Client: The target is uracil phosphoribosyltransferase, an enzyme of pyrimidine salvage.

Its sequence is: MTFVFDHPLIKDKLTRMRKIQTESTKFRDNLKEITQLMAYEVTKDLELDRIEIETPITKMLGYKLKEKIVLIPILRAGLGMVDGLKELIPTASIGHIGIYRDEETAQPKEYYCKMPANLTNGNAIILDPMLATGGSASKAIEIIKTYRPKTISFICLVAAPEGLKEIEKNHPDINIYVAALDEKLNEKYYIVPGLGDAGDRIFGTK

The starting minibinder, of 74 residues, is: MHRYEREAIELKEGVKEVKKNYPEFSEEEKNFIRLIETLIQVIENAGDKLSVAFKDELAADAAELYKDLVKALQ

Predicted complex (target, then binder):
Amino acid sequence: MTFVFDHPLIKDKLTRMRKIQTESTKFRDNLKEITQLMAYEVTKDLELDRIEIETPITKMLGYKLKEKIVLIPILRAGLGMVDGLKELIPTASIGHIGIYRDEETAQPKEYYCKMPANLTNGNAIILDPMLATGGSASKAIEIIKTYRPKTISFICLVAAPEGLKEIEKNHPDINIYVAALDEKLNEKYYIVPGLGDAGDRIFGTK
Amino acid sequence: MHRYEREAIELKEGVKEVKKNYPEFSEEEKNFIRLIETLIQVIENAGDKLSVAFKDELAADAAELYKDLVKALQ
Repeated sequence: MTFVFDHPLIKDKLTRMRKIQTESTKFRDNLKEITQLMAYEVTKDLELDRIEIETPITKMLGYKLKEKIVLIPILRAGLGMVDGLKELIPTASIGHIGIYRDEETAQPKEYYCKMPANLTNGNAIILDPMLATGGSASKAIEIIKTYRPKTISFICLVAAPEGLKEIEKNHPDINIYVAALDEKLNEKYYIVPGLGDAGDRIFGTK
Repeated sequence: MHRYEREAIELKEGVKEVKKNYPEFSEEEKNFIRLIETLIQVIENAGDKLSVAFKDELAADAAELYKDLVKALQ
């Protein structure tokens, strides 16, 4: 299912990120904070185990996450979303996947794929700030599925309707979380109104 | 030697020196180090699947993060 956030703090921070004048340090700070706000919804249905603990007062049964969380940024822009989640979930493992377009076939192919062993039966959270055409995201999900995770969630900052449709068509079984659903893709495949190239804005390049 | 190759070598040595000179890191500093090292690993392991131009872009990204790391350490 697709969840589109409607939260005042996310809207305020995203507006700051959209401004052309916002420098990369502030862009990264807002991206981190929005990702942390989104995590509350993304993780709400994760399974728990009971564990016996001792407080300064008494023993009690507490909780811990049943399955490991695995954060998987799609390179390069997805790297900007990892820090916020890792701070909230320090036990999370991190995988990485890079996707390019094969010049001969025009199909997406991975150029980098490195996953922790606990991705199998883990709770996978795929990170990419921009869901434009959905080609890279769809390919990344396909590859991640070969590791047989227990759950797969996809988190993005801005999405075009075209990209959402692509993922829903190819992967109807995963949950998609979107900070803002924008109007469309333009002729150059940029998200409109968007925020430009997220990778360049995160890294201060170009 | 390509620009990305030279930059990756310099960044690896820079990060190694930072780790040697500082006993502990804030969460922000740890995050910069992780991002820099990840980009270097990608550059070194992608082979010819990535163009020289794109590897140069990744190296520039890592170099900018290294500047941010140095600033945070001050």

What is the site like?

Consultant: It spans helices and strands. Target L75, L79, Y111, Y112 and F203 offer hydrophobic surface, and target R28, R76 and D83 supply charges. The binder meets them with helices 2 and 3 and the connecting loop. Every structure and outcome here is a computed prediction, not a laboratory measurement.

Client: The first candidate carries the binder replacement F32L. What happens?

Consultant: F32, in helix 2, only grazes target R28. Predicted binding is improved, so F32L enters the parent sequence. Leucine grazes the same arginine, leaving the gain unexplained by contacts.

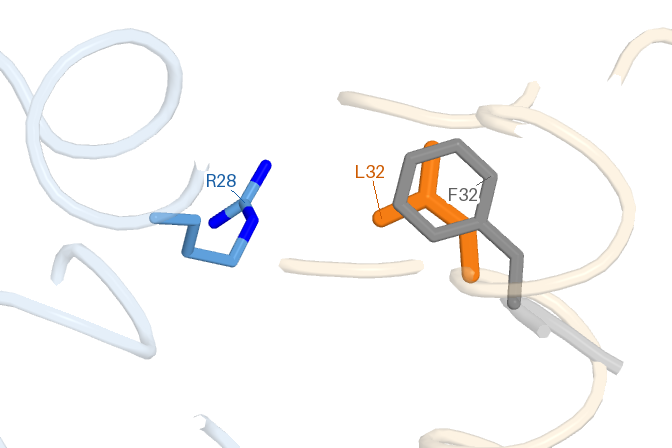
F32L beside target R28, with the old side chain gray, the new one orange and target residues blue. Only one of the repeated predictions is pictured each time, with dashes for its possible hydrogen bonds; the text goes by what most predictions agree on, which may be fewer bonds.

Client: What about K49L, in the loop?

Consultant: K49 forms a salt bridge with target E110 and rests against target Y111. Predicted affinity decreases sharply. No reliable pose emerges, possibly because leucine cannot reproduce lysine's long reach and charged tip.

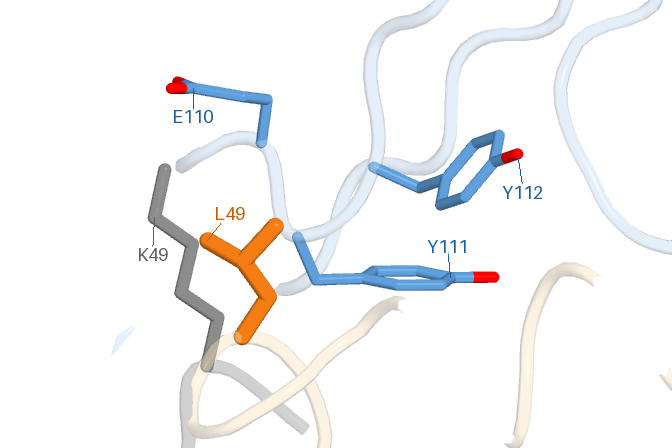
K49L, overlaid on the parent pose, with target E110, Y111 and Y112.

Client: And next door, L50N?

Consultant: L50 also lies against target Y111. The modelled interface deteriorates greatly, and the binder's placement becomes uncertain. A polar amide is probably a poor substitute for leucine beside an aromatic ring.

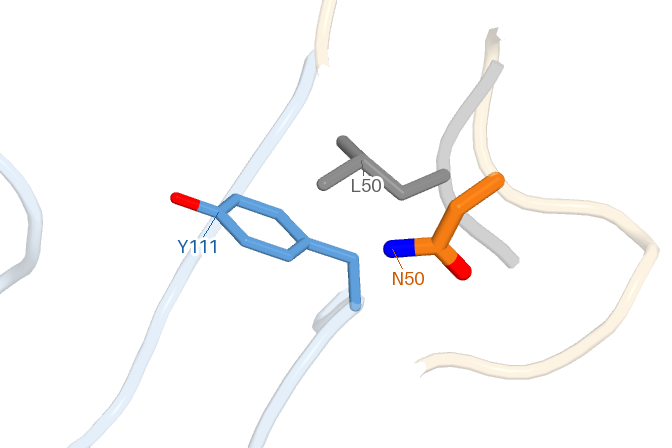
L50N, overlaid on the parent pose, with target Y111.

Client: How does D61Y fare, in helix 3?

Consultant: D61 sits against target R76, F203 and T205, with a salt bridge to the arginine and a hydrogen bond to the threonine. Predicted binding is much reduced. There is no dependable pose, but this spot seems to need a compact carboxylate, and tyrosine is bulky and neutral.

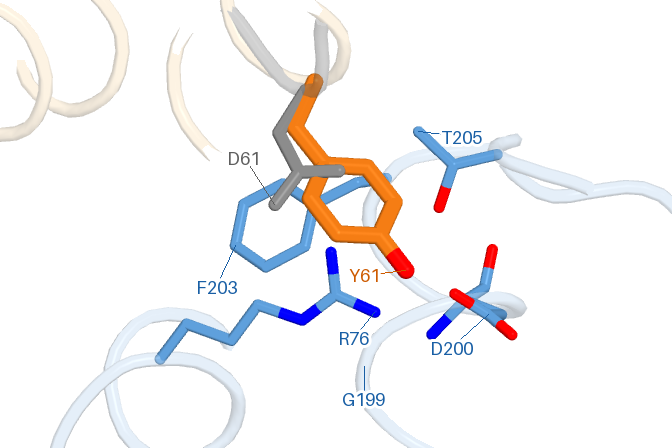
D61Y, overlaid on the parent pose, with target R76, D200, F203 and T205.

Client: What does the pair K49A/E64N do?

Consultant: K49 engages target E110 and Y111, while E64, in helix 3, skims target F203, G204 and T205. This candidate is far inferior by the score and cannot be placed reliably. Losing the lysine is a plausible cause, given K49L, though the two replacements are not separated here.

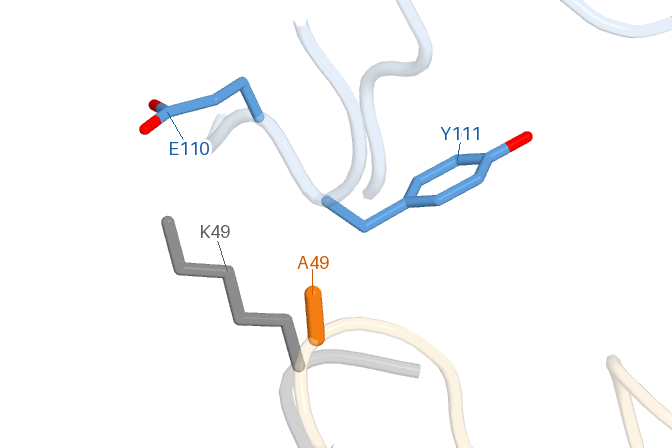
K49A, overlaid on the parent pose, with target E110 and Y111.

Client: And D61L?

Consultant: This replaces the aspartate linking target R76 and T205. Predicted affinity decreases steeply, with no clear pose. Leucine branches much as aspartate does but can make neither polar bond, which suggests that shape alone is insufficient.

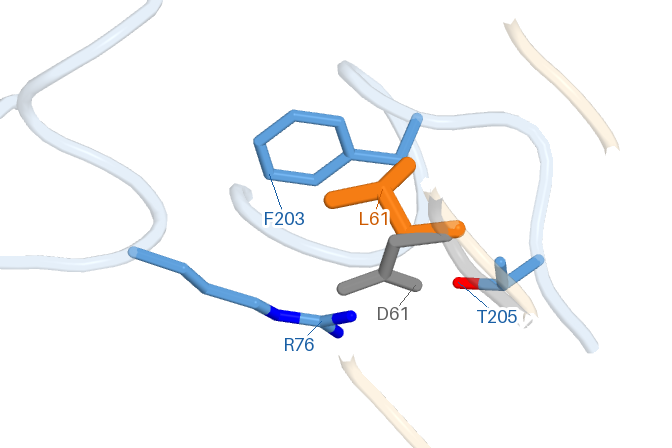
D61L, overlaid on the parent pose, with target R76, F203 and T205.

Client: Back in helix 2, what follows from R34F?

Consultant: R34 makes a salt bridge with target D83. The replacement is predicted to diminish binding. Phenylalanine settles against target V82 and I94, but that hydrophobic contact apparently does not repay the lost charge pair.

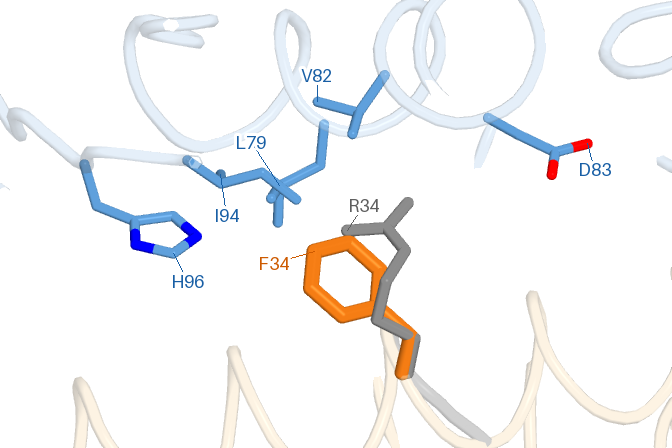
R34F with target L79, V82, D83, I94 and H96.

Client: What about L35V/V42Y, in the same helix?

Consultant: L35 touches target L79, and V42 touches target L75 and Y112. The modelled interface deteriorates, and the binder adopts a different pose. V35 now meets target L75, Y111 and Y112, while Y42 contacts target L79, G80 and F203 and hydrogen bonds to that leucine's backbone. The altered sizes may not suit the original fit, but neither replacement can be blamed alone.

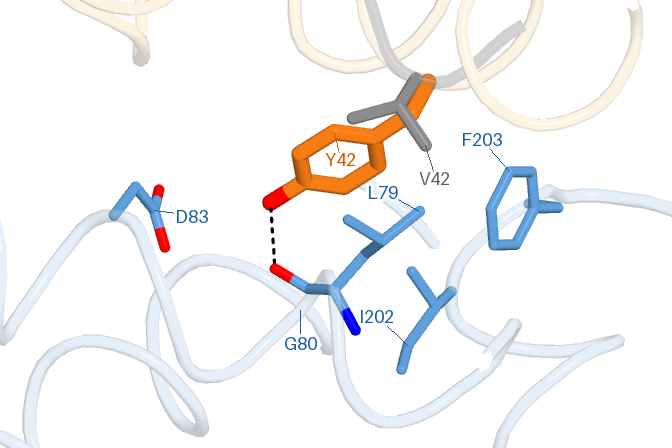
V42Y with target L79, G80 and F203, the parent binder overlaid on the new pose.

Client: How does L65W compare with the parent sequence?

Consultant: L65, in helix 3, leans on target F203. Predicted binding is greatly reduced, and no trustworthy pose results. Tryptophan is also hydrophobic, so its bulk is the likelier problem.

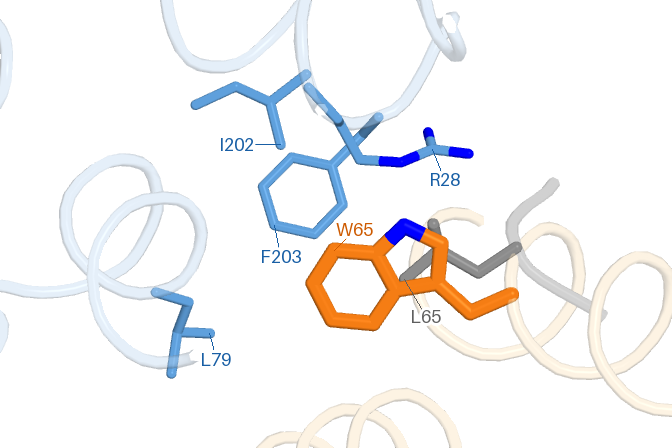
L65W with target R28, L79, I202 and F203.

Client: What happens with D61F?

Consultant: Besides its polar bonds, D61 touches target F203. The candidate is far inferior by the score, and its position is unresolved. Any pairing of aromatic rings seems unable to replace the bonds to target R76 and T205.

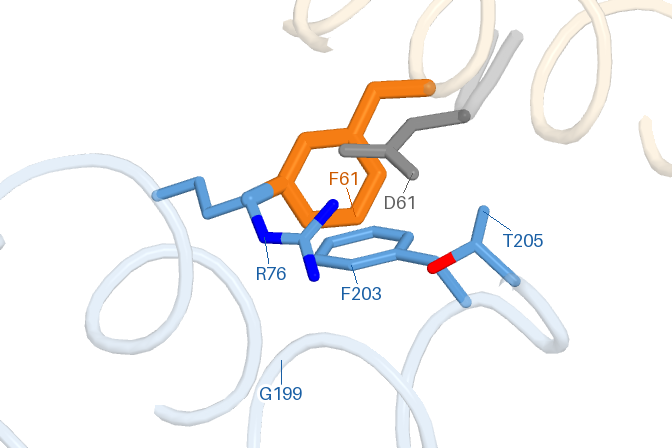
D61F with target R76, G199, F203 and T205.

Client: And D61E?

Consultant: The acid between target R76 and T205 grows by one methylene. Predicted affinity decreases sharply here too, without a settled pose. Since the charge is retained, the position probably depends on aspartate's exact reach as well.

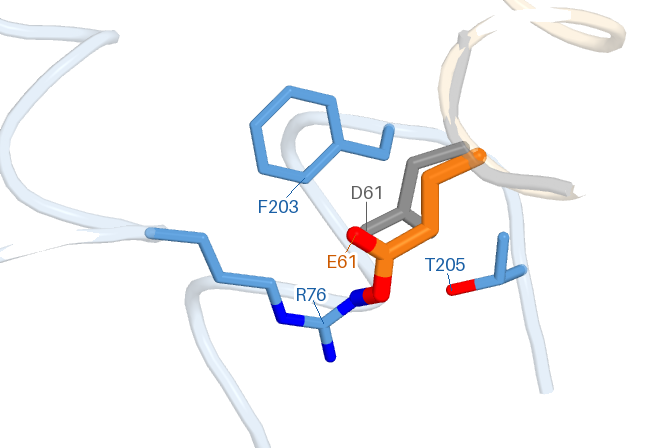
D61E with target R76, F203 and T205.

Client: What comes of R34I/L50F?

Consultant: R34 pairs with target D83, and L50 contacts target Y111. Together the replacements are predicted to diminish binding severely, leaving the pose in doubt. The missing salt bridge, a larger ring in the loop, or both could be responsible.

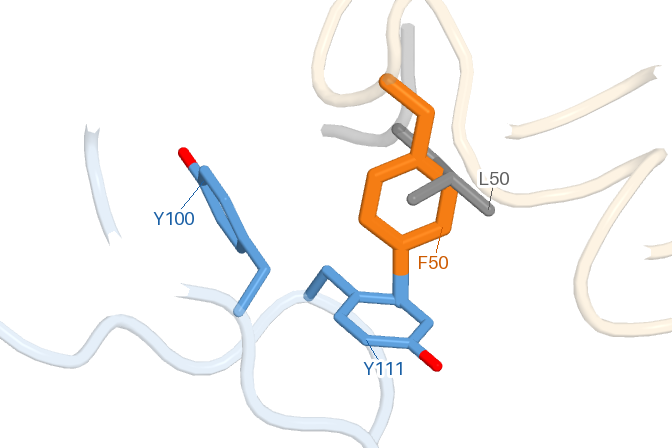
L50F with target Y100 and Y111.

Client: How does N45E fare?

Consultant: N45, in helix 2, only brushes target Y112. Predicted affinity increases greatly, and the parent sequence now carries F32L/N45E. Glutamate hydrogen bonds to target Y112 and forms a salt bridge with target K114. Its added length and negative charge likely turn a marginal contact into an anchor on the strand.

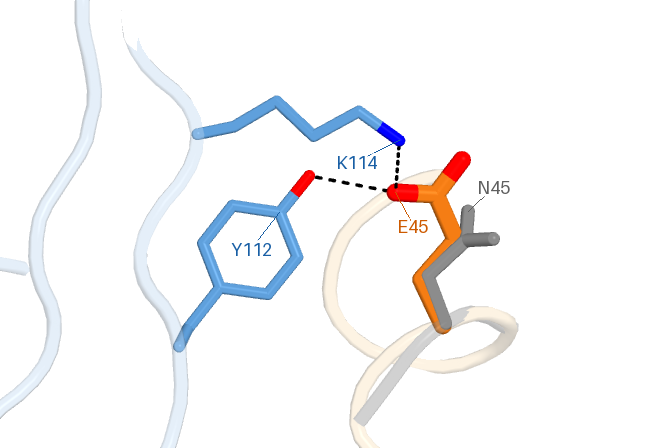
N45E with target Y112 and K114.

Client: What about E64G?

Consultant: In this parent sequence, E64 rests on target T205. Predicted binding is reduced. Glycine scarcely reaches target F203, and binder D61 also loses its packing against target T205. Removing the side chain may loosen this edge, particularly as glycine tends to destabilize helices.

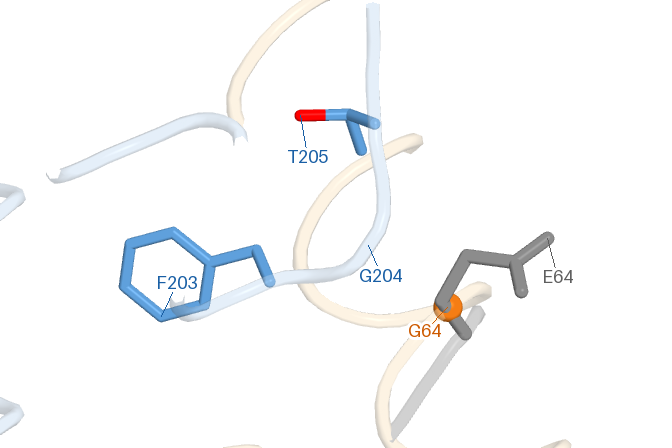
E64G with target F203, G204 and T205.

Client: And F54Q/E64S, both in helix 3?

Consultant: F54 lies against target Y111, and E64 against target T205. The modelled interface improves, so both replacements join the parent sequence. Q54 makes only glancing contact with target Y100, while S64 hydrogen bonds to the backbone of target F203. Serine's hydroxyl offers something glycine lacks and may help, but the credit belongs to the pair.

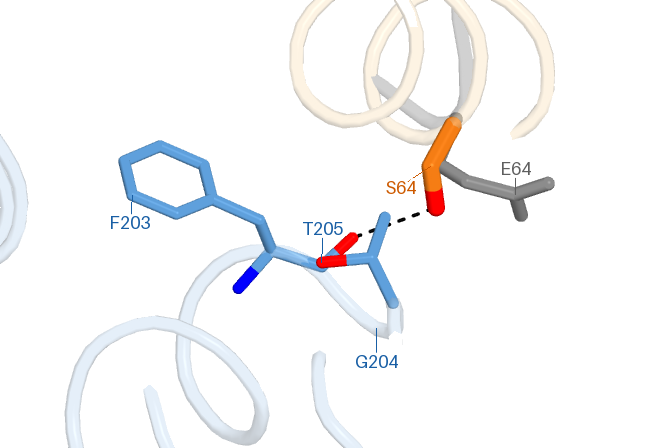
E64S with target F203, G204 and T205.

Client: What does V42R do?

Consultant: V42 nestles against target L75 and Y112. Predicted binding is strongly reduced, and no convincing pose is found. A long, charged side chain probably fits this hydrophobic spot poorly, and target K114 nearby may repel it.

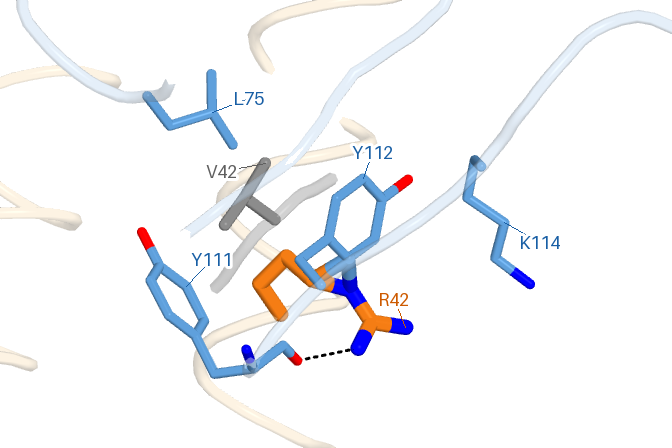
V42R with target L75, Y111, Y112 and K114.

Client: And A60S?

Consultant: A60, in helix 3, has only faint contact with target T205. Predicted binding is essentially unchanged, and the parent sequence keeps alanine. Serine's contact is just as faint, so its hydroxyl seems to add little.

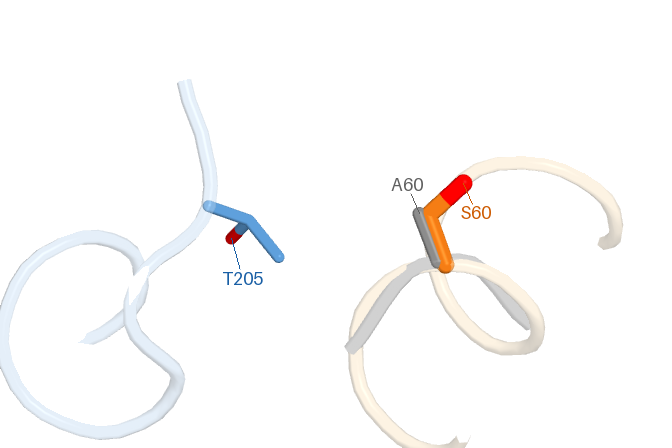
A60S with target T205.

Client: Which candidate is best overall?

Consultant: The one carrying F32L/N45E/F54Q/E64S. It is far superior to the start by the score, and its interface is predicted with confidence.

Its sequence is: MHRYEREAIELKEGVKEVKKNYPEFSEEEKNLIRLIETLIQVIEEAGDKLSVAQKDELAADAASLYKDLVKALQ

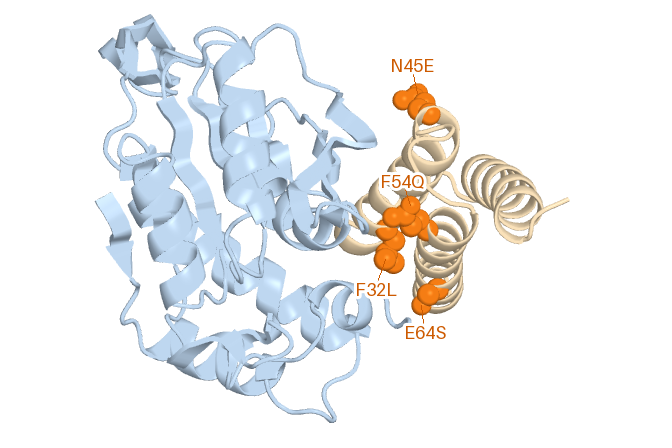
The final complex, with the target pale blue, the binder pale orange and the side chains that differ from the start as orange spheres.

Client: So what does this target want from a binder?

Consultant: The predictions favor modestly sized aliphatic side chains on the hydrophobic surface: binder L35 and L39 on target L79, V42 on target L75 and Y112, L50 on target Y111, and L65 on target F203.

Around these they favor complementary charges of suitable length. The clearest cases are aspartate at binder position 61, facing target R76 and T205, and glutamate at 45, facing target Y112 and K114. Binder R34 pairs with target D83, and binder E57 and D68 pair with target R76 and R28 respectively, though no candidate tests those two acids. Lysine is preferred at binder position 49, where it touches target Y111, although its bridge to target E110 is absent from the final model. Binder L32 is also favored, as are Q54 and S64 together.

In the binder, the predictions argue against disturbing D61, even with glutamate, and against removing the positive side chains at 34 or 49. They also disfavor arginine at 42, asparagine at 50, glycine at 64 and tryptophan at 65.